The target was the DUF6879 domain-containing protein from Herbihabitans rhizosphaerae.

Target sequence: MRMTLAEFGAMSLAFKKSAFRFETLPHYAGESERAGLALFLSGAEKPADHNERTHETMRRLAAEGKKVQKVKVVSRPYTDYTRYALEWSIPGSVAAGWEHRILDVTDRNVDLPTFDYWLYDDSKVVVVNYDDDGVPVDAELIEGDDVERYRRWRDLALEESVPFSVFRA

Starting minibinder sequence: SRAERLMERFRELKEEVAESDDAEVVLALAEVAEELIEEAKDNPELLEAFEKKVDELGKMPWPFGVMDYVVAAIRRELKKIEE

This is the structural model for those sequences.
């Protein structure tokens, strides 16, 4: 079922127990990340308050007992965006309590999709489509029996990835 | 005017989103944006003013990219007006 990007944004704030993100693209052009990426590429030091608003929300969700997991698929050579994510964004997210895992596919194939999705409360899937520049275009909600293949993909992604804390870039 | 009332409502909701993780506020913001998009079809000054407010909204760092999704959707509709 097609859903608006605003409806998807609202769902990302309203899940009750858990959220899982499968992240596959080498670059994302989200407006919220543009300033941080530019600063990183300029050679500046990481600001002490980098992504602090996001980290406040991550800590609140953890205090509410909600579980948030992300598997990021990476492949060498890394793009500038992926370097920024690994060096600035992900370390902060892990410190704020997010379970962030890395799946390196440089030298192997895994039976996983090449598109992005979220799985909320083990029962609702949102597939997010992006344009070639990494800007969100639309989203599709999947419920019911079709969710089972996404649960299996999540389980495989979690099994084949490593925690960021032990990942060697 | 209606345009002025809608812009003020958008500003209020934008400030509320900045301070809360409330899904209903995000949906209300999107509904007001839809009305502003319609009003902007024949009002270039409103279109320009609204685009600046949308850019401000997009600079918020937020988990899960919530504002990026909302902003991307609004910009796509505004681009159709400029065509």
């Amino acid at each position: 079922m097609r859903m608006t990007l605003a409806e998807f944004g609202a769902m990302s704030l309203a899940f009750k127990k858990s959220a899982f993100r499968f992240e596959t693209l080498p670059h994302y052009a989200g407006e919220s990340e543009r300033a941080g990426l530019a600063l990183f590429l300029s050679g500046a030091e990481k600001p002490a308050d980098h992504n602090e608003r996001t980290h406040e929300t991550m800590r609140r969700l953890a205090a509410e007992g909600k579980k948030v997991q992300k598997v990021k698929v990476v492949s060498r050579p890394y793009t500038d965006y992926t370097r920024y994510a690994l060096e600035w964004s992900i370390p902060g997210s892990v410190a704020a309590g997010w379970e962030h895992r890395i799946l390196d596919v440089t030298d192997r194939n895994v039976d996983l999709p090449t598109f992005d999705y979220w799985l909320y409360d083990d029962s609702k899937v949102v597939v997010v489509n992006y344009d070639d520049d990494g800007v969100p275009v639309d989203a599709e909600l999947i419920e019911g029996d079709d969710v089972e293949r996404y649960r299996r993909w999540r389980d495989l992604a979690l099994e084949e990835s490593v925690p960021f804390s032990v990942f060697r870039a | 005017s209606r345009a002025e009332r809608l812009m003020e409502r958008f500003r209020e909701l934008k400030e509320e989103v900045a301070e809360s993780d409330d899904a209903e506020v995000v949906l209300a913001l999107a509904e007001v944006a839809e009305e502003l998009i319609e009003e902007a079809k024949d009002n270039p000054e409103l279109l320009e003013a609204f685009e600046k407010k949308v850019d401000e909204l997009g600079k918020m760092p937020w988990p899960f990219g919530v504002m990026d999704y909302v902003v991307a959707a609004i910009r796509r509709e505004l681009k159709k007006i400029e065509e």

Every structure and binding outcome described here was predicted by computation rather than measured.

## Mutant 1: A23L

For A23L, the predicted call was worse binding than the starting design. In helix 2 of the binder, A23 rested against the target's A10. Leucine kept that contact and also reached the target's L13, so touching more of the target did not help. A small side chain may fit better this close to the target helix, although the contacts alone did not explain the loss. The starting design remained the incumbent, the best design so far.

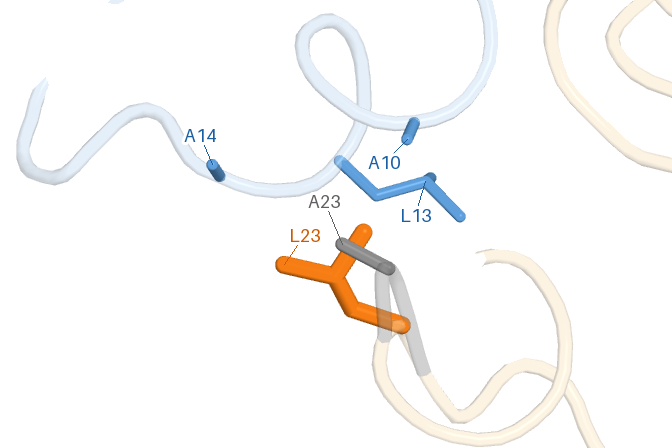
The binder's A23L swap beside target residues A10, L13 and A14, with the old side chain in gray, the new one in orange and the target's residues in blue. Throughout, dashed lines are the polar contacts of just the one model drawn; a bond that most other predictions lack is treated as absent in the text.

## Mutant 2: L27Y

With L27Y, the binder was predicted to bind the target less readily. L27, a turn further along helix 2, lay against the target's E7 and A10, whereas tyrosine touched only A10. The large, flat ring probably followed this surface less well than the branched leucine did. The swap was dropped.

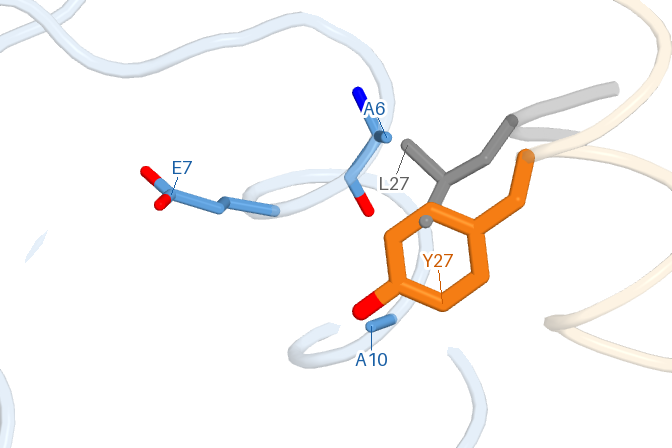
The binder's L27Y swap, shown with target residues A6, E7 and A10.

## Mutant 3: G58S

The G58S mutant looked, in the model, like neither a better nor a worse binder than the incumbent. G58, in binder helix 3, formed a backbone-to-backbone hydrogen bond with the target's S32. Serine gave this up for a contact with the target's E31, and the binder's P63 lost touch with the target's T54. Gain and loss may have roughly cancelled, and glycine stayed.

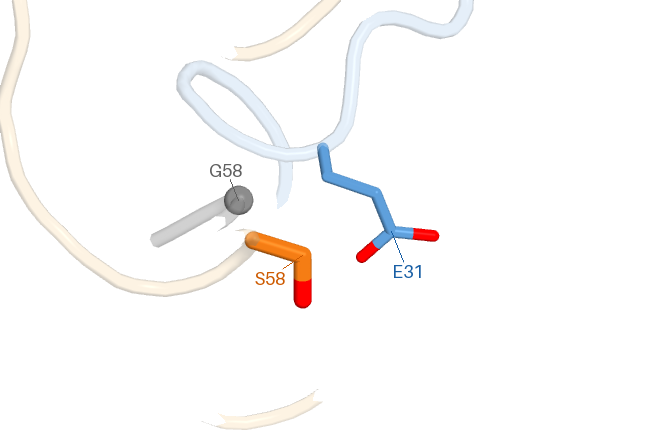
The binder's G58S swap next to the target's E31.

## Mutant 4: G58K

For G58K, the model expected binding to hold. Like serine, lysine exchanged the hydrogen bond to the target's S32 for contact with E31, and this time the binder's A73 parted from the target's L5. Lysine formed no salt bridge with the glutamate, a reminder that neighbouring opposite charges need not pair. The incumbent was unchanged.

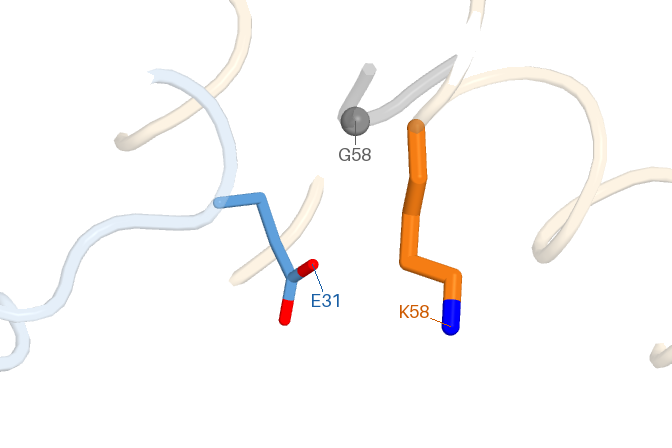
The binder's G58K swap, with the target's E31 alongside.

## Mutant 5: P63E

Taken alone, P63E was predicted to leave binding about as tight as the incumbent's. P63, in the binder loop between helices 3 and 4, sat against the target's T54 and T57. Glutamate touched the target's L13 and T57 and formed a salt bridge with its R60.

Elsewhere, the binder's P61 and D68 gained packing against the target's R53 and E31, respectively, but the binder's D21 lost both its hydrogen bond and its packing with the target's T57. That loss may have offset the new charge pair. The swap was not kept.

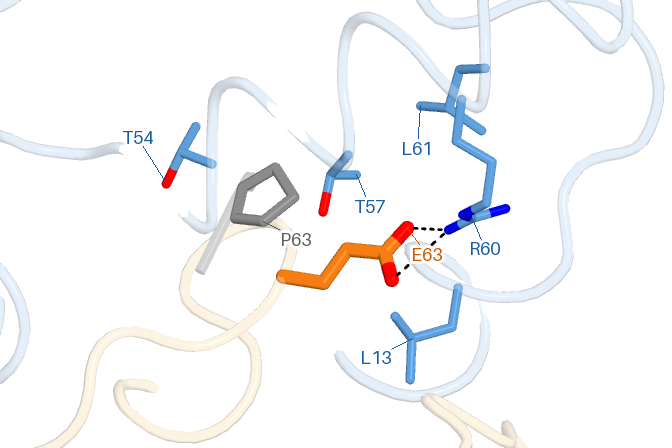
The binder's P63E swap among target residues L13, T54, T57, R60 and L61.

## Mutant 6: P61D

P61D was flagged for a rise in predicted affinity. In the same binder loop, P61 had only grazed the target's S32, N51, R53 and T54. Aspartate settled against N51, R53 and T54, hydrogen-bonded to the target backbone at E52, R53 and T54, and also bonded to the T54 side chain. The binder's P63 lost its contact with T54.

These target residues lay at the start of a helix, where backbone NH groups lack their usual partners. A short, negatively charged side chain is well suited to capping such a helix end, which probably explained the gain. The P61D mutant became the incumbent.

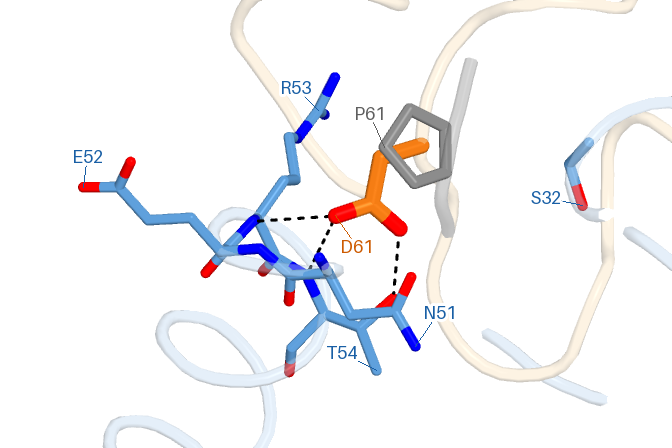
The binder's P61D swap with target residues S32, N51, E52, R53 and T54.

## Mutant 7: V26M

For V26M, the computed verdict was worse binding than the new incumbent. V26, in binder helix 2, only skimmed the target's A6, A10 and L13, and methionine found no stable contact at all. The binder also lost the salt bridge from D21 to the target's R53, along with the packing of L27 on the target's E7 and of V66 on the target's L13, although the binder's F64 now reached L13. The longer side chain may have unsettled the surrounding interface while adding nothing itself. Valine stayed.

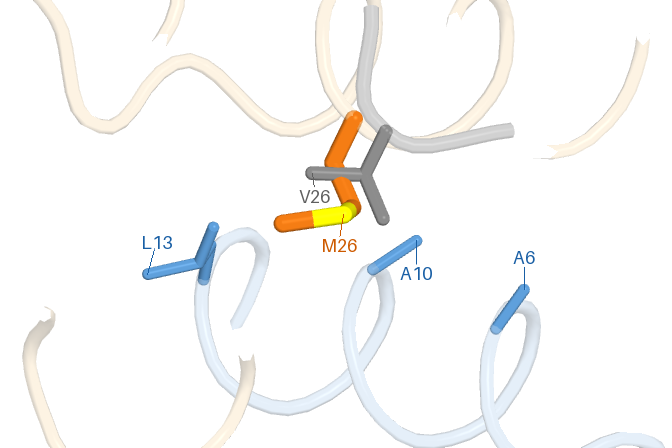
The binder's V26M swap near target residues A6, A10 and L13.

## Mutant 8: R76V

Carrying R76V, the binder was expected to bind the target much as before. R76, in helix 4, hydrogen-bonded to the backbone of the target's P136 and leaned on its V137. The much shorter valine made no lasting contact, while the binder's A72 picked up packing against P136. Either that compensated, or the arginine had contributed little. The incumbent kept R76.

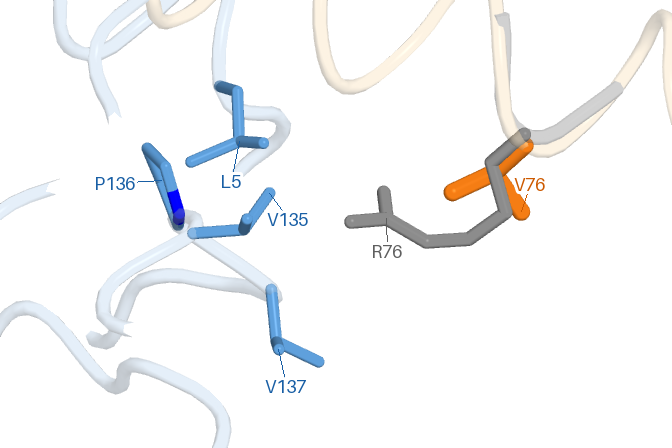
The binder's R76V swap, shown with target residues L5, V135, P136 and V137.

## Mutant 9: V26L

As modelled, the V26L mutant looked about level with the incumbent. Leucine turned valine's marginal contacts into packing against the target's G9, A10 and L13. Unlike methionine, it cost nothing elsewhere, which may be why it was tolerated. Closer packing here brought no evident benefit, however, and the swap was not carried forward.

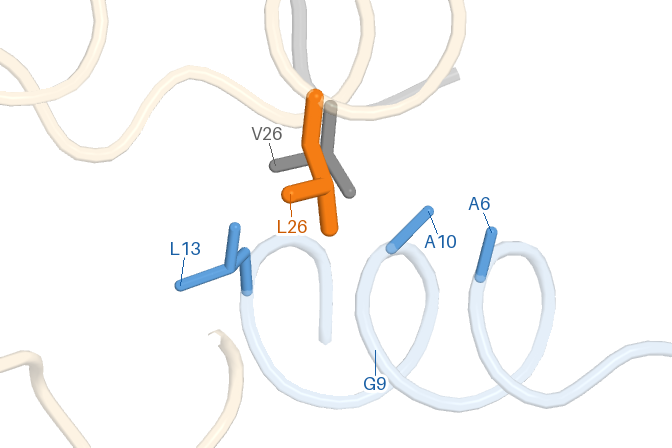
The binder's V26L swap beside target residues A6, G9, A10 and L13.

## Mutant 10: Y69N

For Y69N, the model expected binding to strengthen. Y69, in binder helix 4, lay against the target's L5, F8 and P136. Asparagine retained L5 and F8 and added no new partner, so the contacts did not explain the improvement. One possibility was that the tyrosine ring had been too bulky for the site, however suitable it seemed for nonpolar neighbours. Y69N joined P61D in the incumbent.

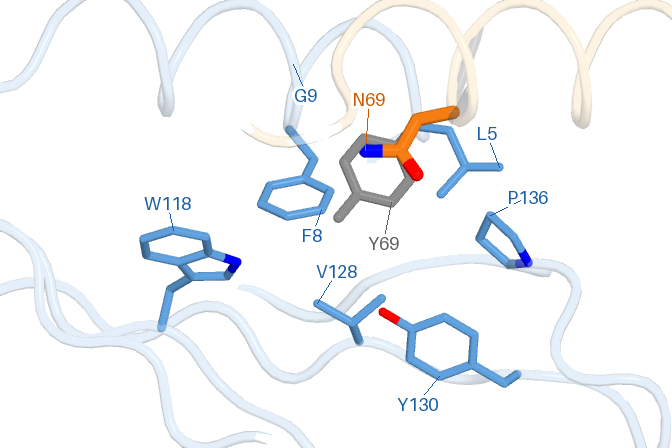
The binder's Y69N swap among target residues L5, F8, G9, W118, V128, Y130 and P136.

## Mutant 11: L27A

On its own, L27A was predicted to loosen binding relative to the incumbent. Alanine lost leucine's contacts with the target's E7 and A10, although the binder's P63 regained the target's T54. Both a larger and a smaller residue had now fared worse at this helix 2 position, and both had lost E7. This suggested that leucine's particular reach and shape mattered, and it was retained.

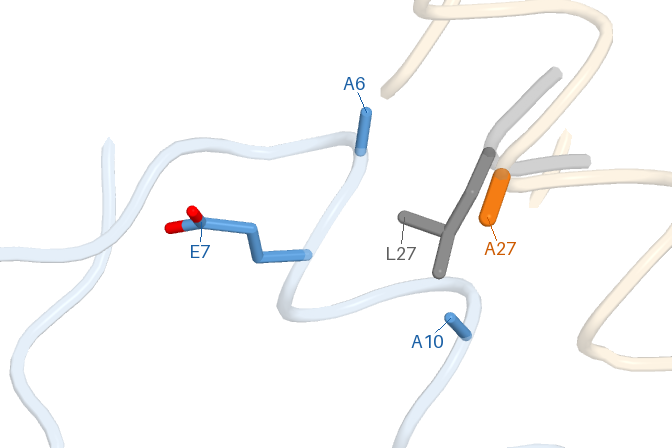
The binder's L27A swap near target residues A6, E7 and A10.

## Mutant 12: P63Q

P63Q was flagged for a fall in predicted affinity. The binder's loop proline touched the target's T57, and glutamine added L13. Its neighbours lost ground, however: the binder's W62 no longer packed against the target's R53, and the binder's F64 came away from the target's S12 and F15.

Proline's rigidity may have helped position those aromatic side chains. Glutamate had been tolerated here, but in an earlier incumbent and with a salt bridge to the target's R60 that neutral glutamine could not form. Proline stayed.

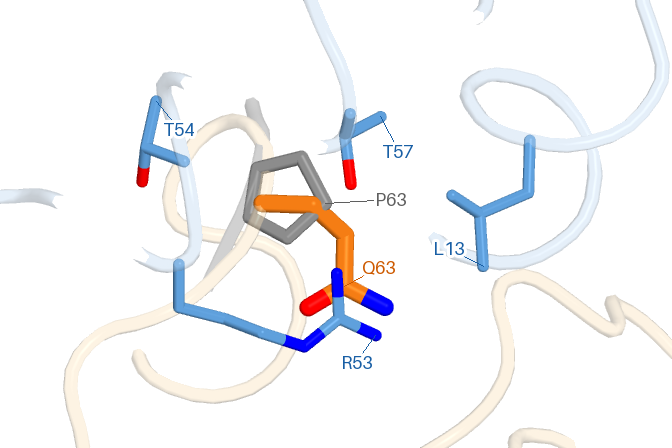
The binder's P63Q swap with target residues L13, R53, T54 and T57.

## Mutant 13: W62H

For W62H, the predicted call was better binding. In the incumbent's loop, W62 lay against the target's R53 and used its backbone to hydrogen-bond to the target's T54. Histidine instead hydrogen-bonded to R53 and touched the target's L13. Its smaller, more polar ring plausibly suited a spot bordered by both a charged and a nonpolar side chain. W62H was carried forward with P61D and Y69N.

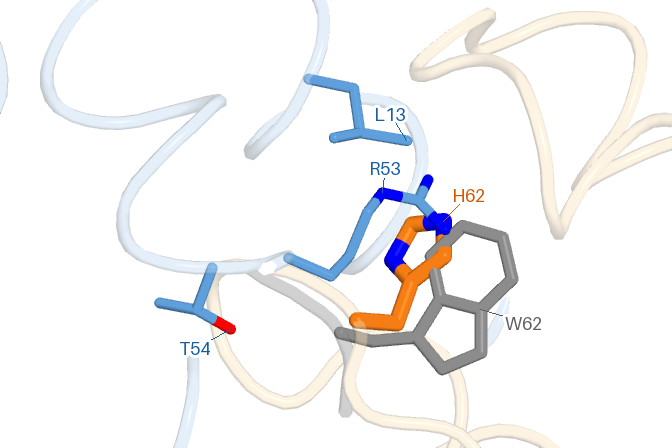
The binder's W62H swap beside target residues L13, R53 and T54.

## Mutant 14: K59S

With K59S, the binder was predicted to engage the target as readily as before. Lysine and serine alike only brushed the target's S32 from binder helix 3. With so little contact, the length and charge of this side chain apparently mattered little. The incumbent stood.

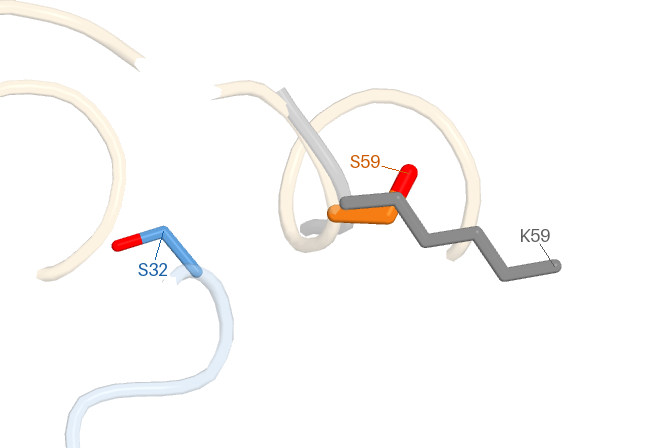
The binder's K59S swap next to the target's S32.

## Mutant 15: A18S

The A18S mutant looked no stronger or weaker than the incumbent in the prediction. A18, in binder helix 1, hydrogen-bonded to the target's R53 through its backbone, and serine did the same. A main-chain bond can survive a small side-chain change, which probably explained the tie. The swap was not adopted.

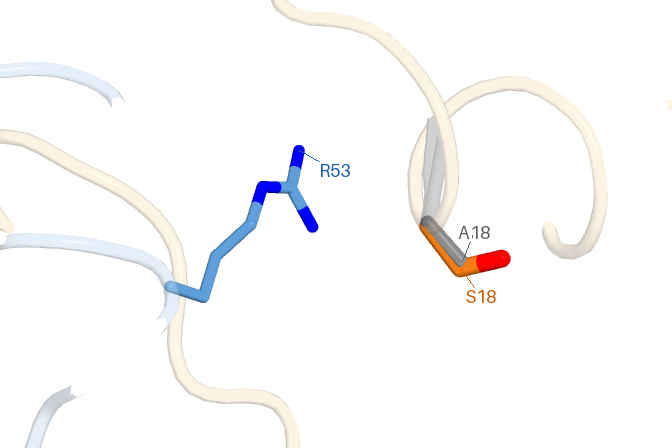
The binder's A18S swap, shown with the target's R53.

## The final design and what the predictions favored

The best design overall carried P61D, W62H and Y69N, and was predicted to be a far better binder than the starting design, with a confidently modelled interface.

Final sequence: SRAERLMERFRELKEEVAESDDAEVVLALAEVAEELIEEAKDNPELLEAFEKKVDELGKMDHPFGVMDNVVAAIRRELKKIEE

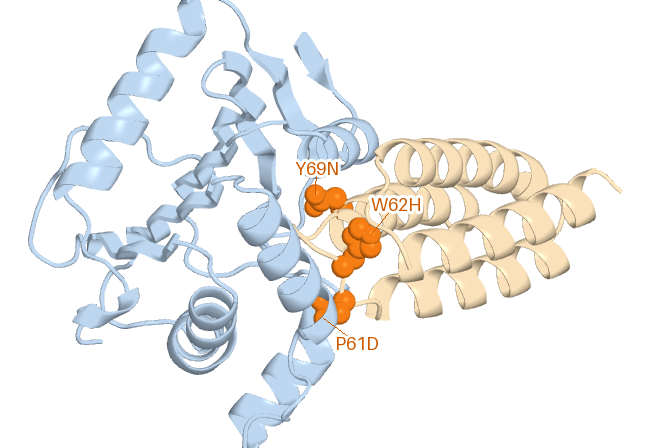
The whole final complex, with the target in pale blue, the binder in pale orange and the side chains that differ from the start as orange spheres.

In the binder's loop between helices 3 and 4, the predictions favored aspartate at 61 to meet the target backbone from E52 to T54, and histidine at 62 between the target's R53 and L13. Proline was retained at 63. Next to it, the binder's F64 sat among the target's S12, F15, L61, W98 and W118 and looked like a hydrophobic anchor, though no swap tested it.

Along the target helix running from L5 to A14, the predictions favored modest side chains on the binder: alanine at 23, valine or leucine at 26, leucine at 27 and asparagine over tyrosine at 69. Untested polar contacts framed this core, including salt bridges from the binder's D21 to the target's R53 and R60, and hydrogen bonds from the binder's D68 to the target's E31 and S32.

Binder positions 18, 58, 59 and 76 tolerated the swaps tried without benefiting. The predictions argued against leucine at 23, methionine at 26, tyrosine or alanine at 27 and glutamine at 63. Overall, they favored compact polar side chains that hydrogen-bonded around the target's R53, and gave no reward for extra bulk on binder helix 2.